# Editing a minibinder against the pyocin activator protein PrtN

The target is the pyocin activator protein PrtN, from Pseudomonadaceae.

Target sequence: MNTLFLLMAQYDGRAVIPIDRVCADYMHLTVEKFKRKRLDGEIDIPVVRLGADSQKAALGIHLKDLADYIDRQREKAAKEQNQLMGRAAKNGIVAKDIRPDTLYSHP

Starting binder sequence: QSFDYATFDADKASPAEREQFRRKMLRDGVRLAQSYNRALRDPNVSPEDRRRYRFDLGTLLAGSPEVRRAYEEWVASQ

Structure prediction before any mutation:
């Protein structure tokens, strides 16, 4: 719930956000790299056509689907961080080998 | 309480509906930012939750200049 609210504040209440804006704000990928990663299964988020159902239709991401994706990535990052901290504590290595994935940027 | 964020779409809204959204978002956003501030001052918050609250507060303030201004005024008044 909070993630959706934060996105609504950021995008001024728009329900569907153009993929070029989502790529810039959250994925840090070009649109073409984003599309390739979706086809490869690395990024699991629905993309919707805006307007006419054609090859030229603008592409967007529904805000709720973006919120769900962000929450899944946050949970995944938290699990990875816990594994790194456990591994680092066991080996006596702290700062050098611990690079928490920052999956999101602040806009 | 009747405003439904999940069904609102600014691109289909009237000017009056967009203003209603803006006012409600400002009110709810400031309250949320204040709740993050209180949570971050709580010594019992886990390190994981503290990181999440900091990140979410930062995202909210970066995404809404109106919320940021009102929140900063509130912080200064504490």
């Amino acid at each position: 719930m909070n993630t959706l609210f934060l996105l609504m504040a950021q995008y001024d209440g728009r329900a569907v956000i153009p993929i070029d804006r989502v790529c810039a704000d959250y994925m840090h990928l070009t649109v073409e790299k984003f599309k390739r990663k979706r086809l490869d299964g690395e990024i699991d988020i629905p993309v919707v056509r805006l307007g006419a159902d054609s090859q030229k239709a603008a592409l967007g991401i529904h805000l709720k689907d973006l919120a769900d994706y962000i929450d899944r990535q946050r949970e995944k990052a938290a699990k990875e961080q816990n594994q790194l901290m456990g591994r680092a504590a066991k080996n006596g290595i702290v700062a050098k080998d611990i690079r928490p994935d920052t999956l999101y940027s602040h806009p | 309480q009747s405003f439904d964020y999940a069904t609102f779409d600014a691109d289909k809204a009237s000017p009056a509906e967009r203003e209603q959204f803006r006012r409600k978002m400002l009110r709810d956003g400031v309250r949320l930012a204040q709740s993050y501030n209180r949570a971050l001052r709580d010594p019992n918050v886990s390190p994981e939750d503290r990181r999440r609250y900091r990140f979410d507060l930062g995202t909210l303030l970066a995404g809404s200049p109106e919320v940021r201004r009102a929140y900063e005024e509130w912080v200064a008044s504490q």

None of these binders has been made or tested; both the structures and the effects on binding are predictions.

## Trial 1: A10H and M25I

What happens with A10H in a binder loop and M25I in helix 1?

Prediction: Predicted affinity falls sharply, and the starting design remains the current lead. Binder A10 makes a backbone-to-backbone hydrogen bond with target G13, while binder M25 rests against target F5, M8 and A9. Branched isoleucine may fit that patch less well than flexible methionine, but the variant has no reliable bound structure, and either edit could be responsible.

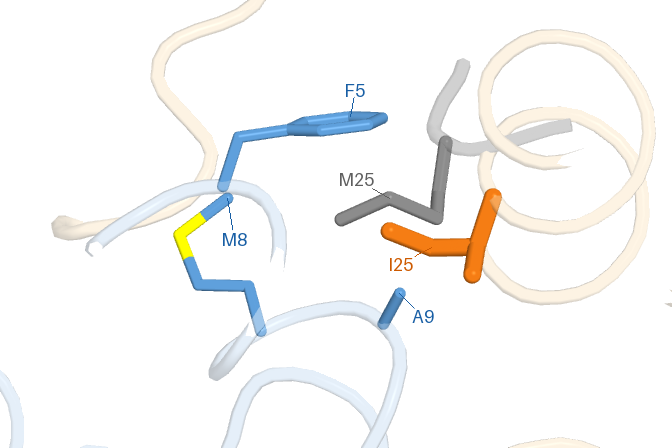
M25I with target F5, M8 and A9; in close-ups, the old side chain is gray, the new one orange and target residues blue. Only one of the repeated predictions is pictured each time, with dashes for its possible hydrogen bonds; the text goes by what most predictions agree on, which may be fewer bonds.

## Trial 2: D28S and R52P

How does the binder respond to D28S in helix 1 and R52P in helix 2?

Prediction: The modelled interface deteriorates badly. Binder D28 originally touches target F5, and binder R52 lies against target R74, placing two positive charges close together. Any relief from removing that repulsion appears outweighed, perhaps by the loss of aspartate or by proline straining the helix. The variant cannot be placed with confidence.

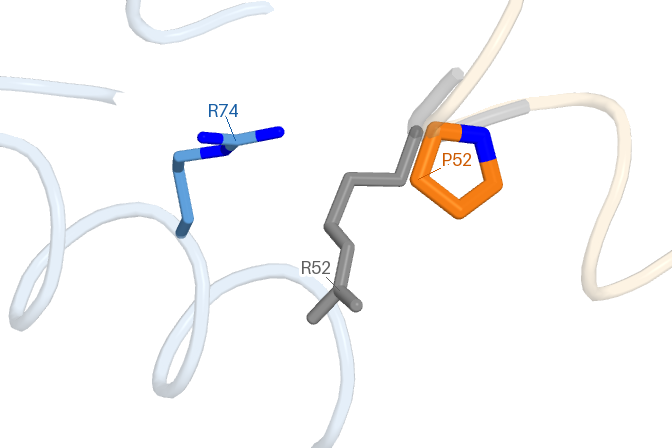
R52P near target R74, with the variant overlaid on the earlier pose.

## Trial 3: D28I

What does D28I do on its own in helix 1?

Prediction: Predicted binding is greatly reduced, and no dependable complex emerges. Isoleucine might seem a natural neighbor for the ring of target F5, yet it cannot stand in for binder D28. This single edit suggests that the shape or charge of aspartate matters more here than added hydrophobicity.

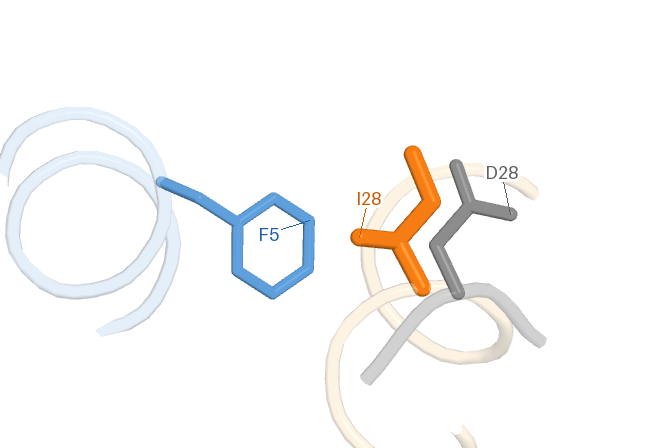
D28I beside target F5, superimposed on the earlier pose.

## Trial 4: F21M and M25L

What follows from two hydrophobic exchanges in helix 1, F21M and M25L?

Prediction: There is a large fall in predicted affinity. In the current lead, binder F21 covers target M8, D12 and G13, and binder M25 also meets target M8 from one helical turn away. Both replacements are nonpolar, yet the binding mode becomes uncertain, suggesting that at least one position depends on a particular shape.

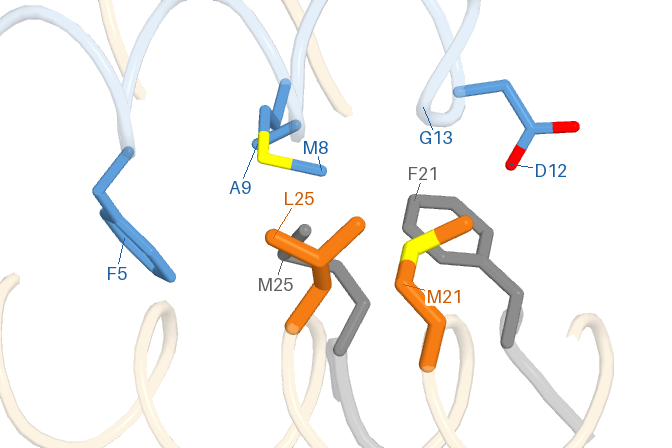
F21M and M25L with target F5, M8, A9, D12 and G13.

## Trial 5: F21N and G29I

How do F21N and G29I, both in helix 1, affect the design?

Prediction: Predicted binding drops steeply, leaving no trustworthy docked arrangement. Small, polar asparagine would offer target M8 much less cover than the ring of binder F21. Binder G29 only grazes target F5, but isoleucine could crowd that space. The trial does not separate these possibilities.

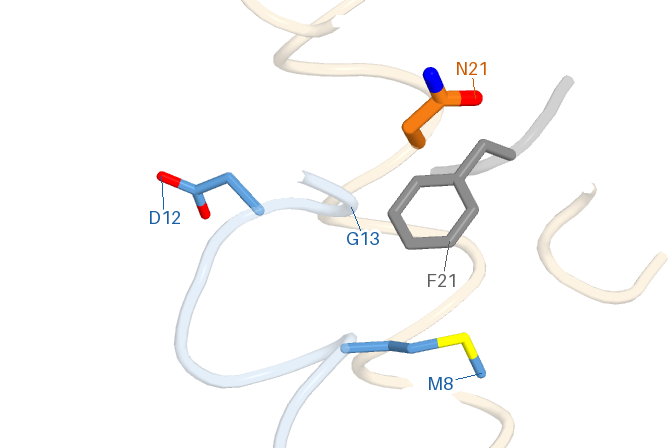
F21N with target M8, D12 and G13.

## Trial 6: D28H and F55R

What comes of pairing D28H in helix 1 with F55R in helix 2?

Prediction: The modelled interface deteriorates severely, and its geometry is unresolved. Histidine adds bulk where binder D28 meets target F5. Arginine replaces the ring of binder F55, which lies against target H106, and might be repelled by nearby target R74. Given trial 3, losing the aspartate could be enough.

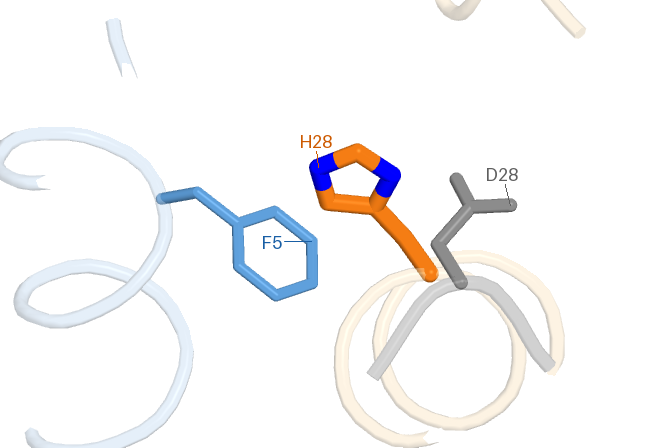
D28H beside target F5, overlaid on the earlier pose.

## Trial 7: M25R and R51V

What is the effect of M25R in helix 1 with R51V in helix 2?

Prediction: Predicted affinity falls far below that of the current lead. Binder R51 makes only glancing contact with target Q81, whereas binder M25 sits among the nonpolar target residues F5, M8 and A9. Burying a charge there is a plausible cost, though there is no convincing model of the variant complex to confirm it.

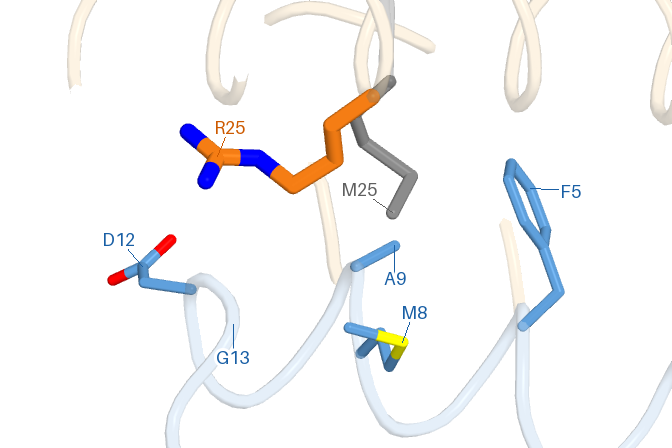
M25R on the earlier pose, with target F5, M8, A9, D12 and G13.

## Trial 8: Y5K and M25I

How does the loop edit Y5K fare alongside M25I in helix 1?

Prediction: Predicted binding is much reduced, with no clear placement on the target. Binder Y5 and M25 both lean on target F5 and M8, so these edits alter the same patch. Lysine lacks the broad ring of tyrosine and may compound any poor fit of the isoleucine.

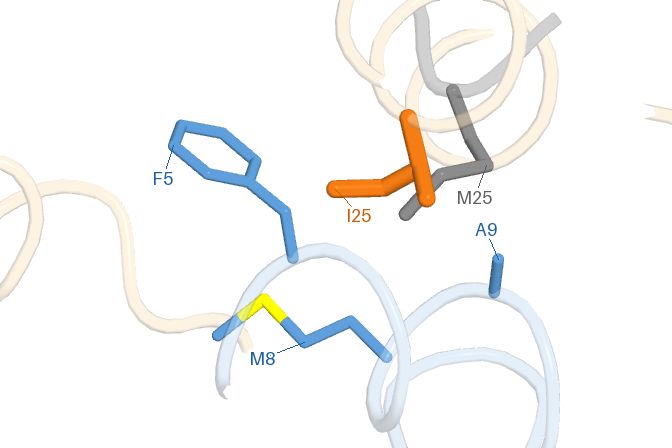
M25I with target F5, M8 and A9.

## Trial 9: G58P and G63A

What happens when G58P and G63A replace two glycines in helix 2?

Prediction: Predicted binding is essentially unchanged, so neither edit is kept. Binder position 58 has no persistent target contact before or after. The methyl group of binder A63 settles against target A9 and Q10, which glycine only skims, and binder R51 gains a hydrogen bond to target N82. These added contacts bring no clear benefit, possibly because proline carries an offsetting cost in the helix.

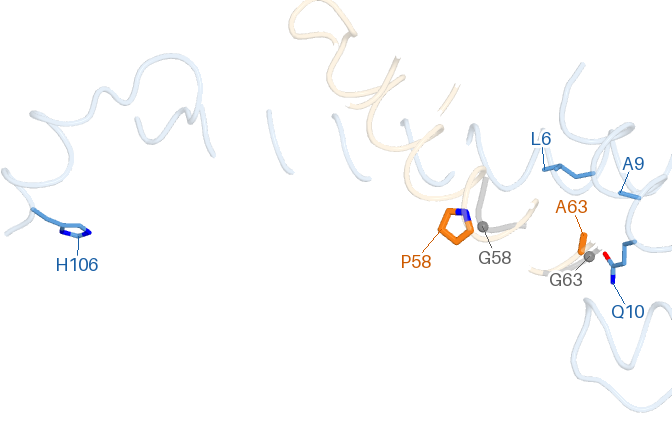
G58P and G63A with target L6, A9, Q10 and H106.

## Trial 10: M25Y and S64I

Where do M25Y in helix 1 and S64I in a loop take the design?

Prediction: Predicted affinity falls heavily, and the complex cannot be modelled reliably. A rigid tyrosine ring may not fit where binder M25 meets target F5, M8 and A9. Binder S64 just brushes target A9, so a larger, nonpolar residue there could also contribute.

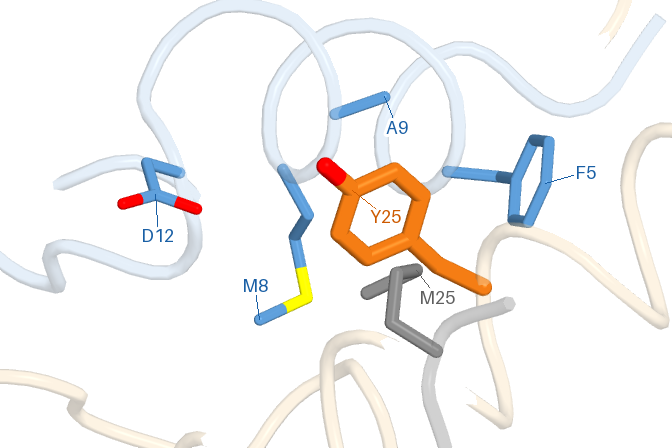
M25Y with target F5, M8, A9 and D12.

## Trial 11: D28E and F55P

What results from D28E in helix 1 and F55P in helix 2?

Prediction: The modelled interface deteriorates greatly, with no well-defined orientation. Glutamate keeps the charge of binder D28 beside target F5 but extends its reach. Proline removes the aromatic contact with target H106 and may distort the helix. Whether glutamate alone is tolerated remains open.

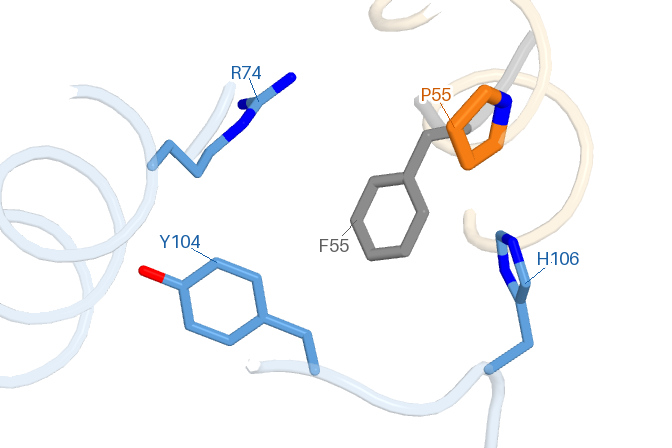
F55P on the earlier pose, with target R74, Y104 and H106.

## Trial 12: D9Q and G63E

How does the design change with D9Q in a loop and G63E in helix 2?

Prediction: A large loss of predicted affinity follows. Binder D9 touches target A15 and hydrogen-bonds to its backbone, a geometry that longer glutamine may miss. Binder position 63 accommodates alanine near target A9 and Q10, but glutamate is larger and charged. Both explanations are tentative, since the variant's position is uncertain.

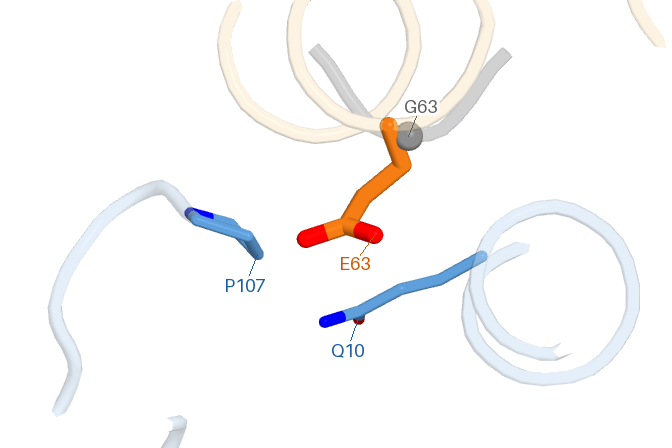
G63E on the earlier pose, with target Q10 and P107.

## Trial 13: F8I and A10E

What do the neighboring loop edits F8I and A10E do?

Prediction: Predicted binding is sharply reduced, and no credible bound arrangement appears. Binder F8 nestles against target M8 and G13, and binder A10 bonds to the latter through its backbone. Glutamate could in principle keep that bond, but its bulk, or the loss of the aromatic ring, may disturb the loop's close approach.

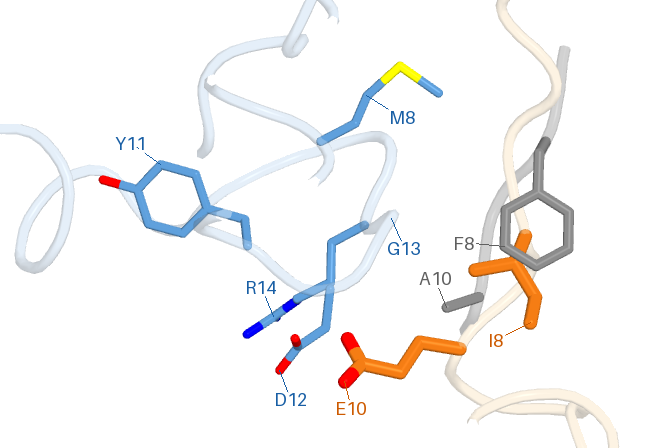
F8I and A10E with target M8, Y11, D12, G13 and R14.

## Trial 14: F21Y and L60Y

What if each helix receives a tyrosine, through F21Y and L60Y?

Prediction: Predicted affinity falls a long way, and the starting design is still the current lead. F21Y adds a hydroxyl near target M8, D12 and G13, while L60Y puts a large ring where leucine meets target L6. Either could crowd the interface, although the variant's structure is too uncertain to tell.

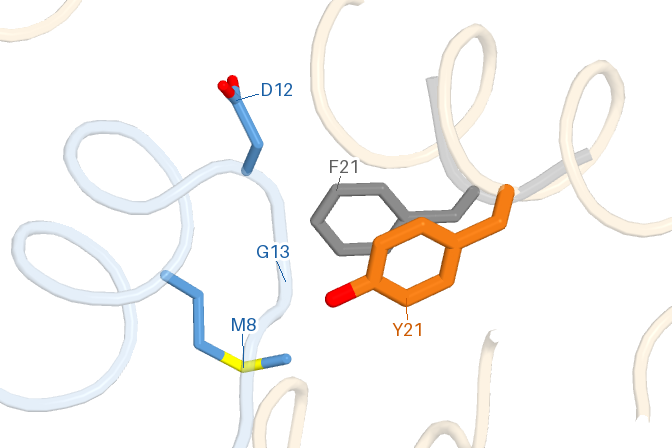
F21Y on the earlier pose, with target M8, D12 and G13.

## Trial 15: T7G and Y36G

What is the effect of two new glycines, T7G in a loop and Y36G in helix 1?

Prediction: Predicted affinity rises, and both edits enter the current lead. Binder position 7 has no lasting target contact in either form, and Y36G removes a hydrogen bond to target N2. Elsewhere, binder R51 gains contact with target Q81, and binder F55 with target R74. The edited residues' own contacts do not explain the gain, which cannot be assigned to either edit.

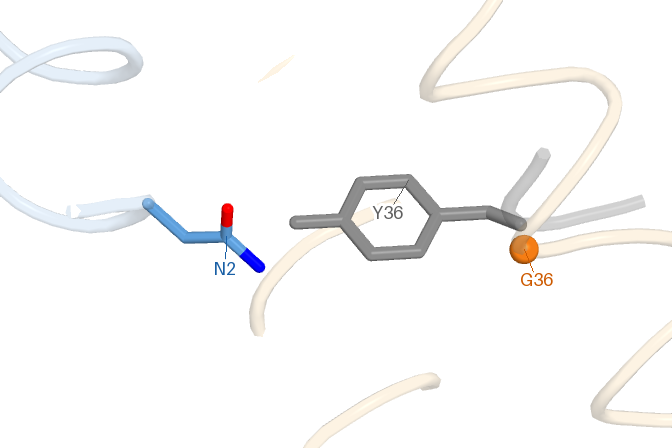
Y36G with target N2.

## Trial 16: K24F and F55Q

How does the current lead respond to K24F in helix 1 and F55Q in helix 2?

Prediction: The modelled interface improves, and both edits are carried forward. Binder F55 lies against target R74, Y104 and H106; its replacement, Q55, instead hydrogen-bonds to target R74. An amide oxygen is a good partner for arginine, which may help even as binder R51 loses contact with target Q81. Binder position 24 makes no consistent target contact as either residue, but K24F could contribute indirectly.

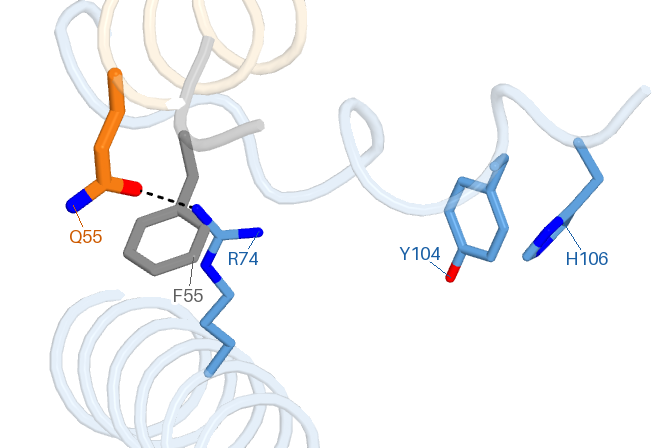
F55Q with target R74, Y104 and H106.

## Trial 17: L60F

What does L60F alone do in helix 2?

Prediction: Predicted binding is greatly reduced, so the current lead keeps L60. Leucine touches target L6, and phenylalanine reaches target F5 as well. However, the binder shifts: its L32 gains contact with target L103, but its Q55 loses the hydrogen bond to target R74, and its D56 and T59 leave target L6. The larger ring appears to pry helix 2 away, which would also fit the tyrosine result in trial 14.

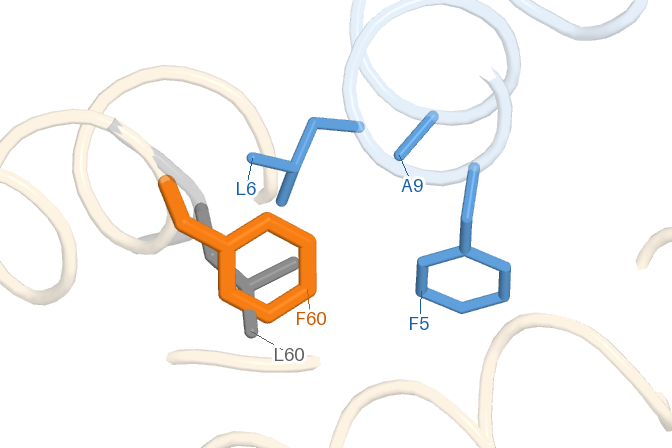
L60F with target F5, L6 and A9, the old binder overlaid on the new pose.

## Trial 18: G36Y

What happens when G36Y returns tyrosine to helix 1?

Prediction: Predicted binding is improved, and this variant becomes the current lead. Where glycine has no stable contact, binder Y36 hydrogen-bonds to target N2 and rests against target P100, roles suited to a hydroxyl and a ring. The pose shifts, bringing binder D28 against target Y104 and binder L32 against target N2 and L103. This hints that the gain in trial 15 comes from T7G, although the intervening edits may have changed what position 36 prefers.

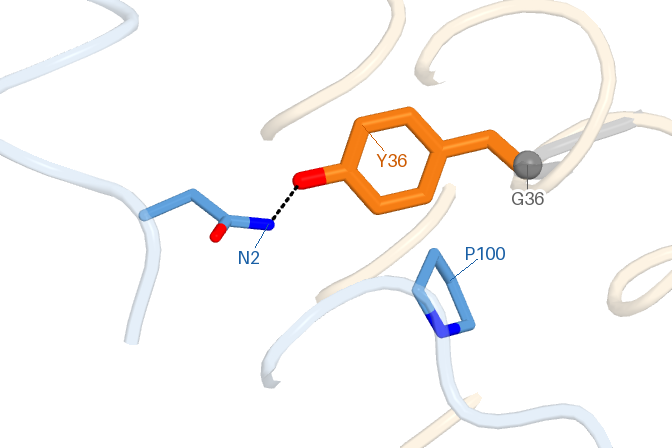
G36Y with target N2 and P100, the old binder overlaid on the new pose.

## The final design

The best design overall comes from trial 18 and differs from the start by T7G, K24F and F55Q. Its predicted binding is far better than the starting design's, and its interface is modelled with confidence.

Final binder sequence: QSFDYAGFDADKASPAEREQFRRFMLRDGVRLAQSYNRALRDPNVSPEDRRRYRQDLGTLLAGSPEVRRAYEEWVASQ

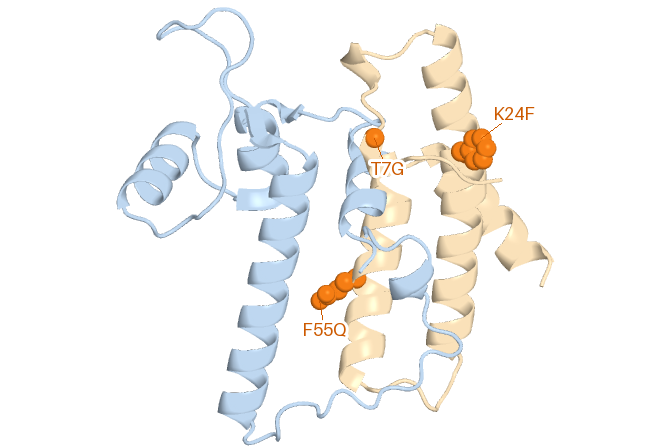
The whole final complex, with the target pale blue, the binder pale orange and side chains that differ from the start as orange spheres.

## What this target wants from a binder

The predictions favor closely fitted nonpolar cover for target F5, L6, M8 and A9. The binder supplies it with aromatic Y5, F8 and F21, flexible M25, and leucines L32 and L60, assisted by T59. Alongside, binder D9 and A10 hydrogen-bond to the backbone of target A15 and G13, respectively, and binder D11 forms a salt bridge with target R14.

Around this core, the models favor matched polar partners. Target R74 takes a hydrogen bond from binder Q55 and a salt bridge from binder D56. Binder D28 hydrogen-bonds to target Y104, and binder Y36 spans target N2 and P100. Binder S35, A39 and Y53 also surround that proline, while binder D49 and R52 form salt bridges with target R99 and D101, respectively.

The clearest things to avoid, on the evidence of single edits, are isoleucine at binder position 28 and phenylalanine at 60; tyrosine is also preferred to glycine at 36 in the final setting. Every replacement of binder F21 or M25 comes with much lower predicted affinity, though always beside a second edit. Overall, the predictions favor preserving the shapes of the core side chains and making changes around the edge of the interface.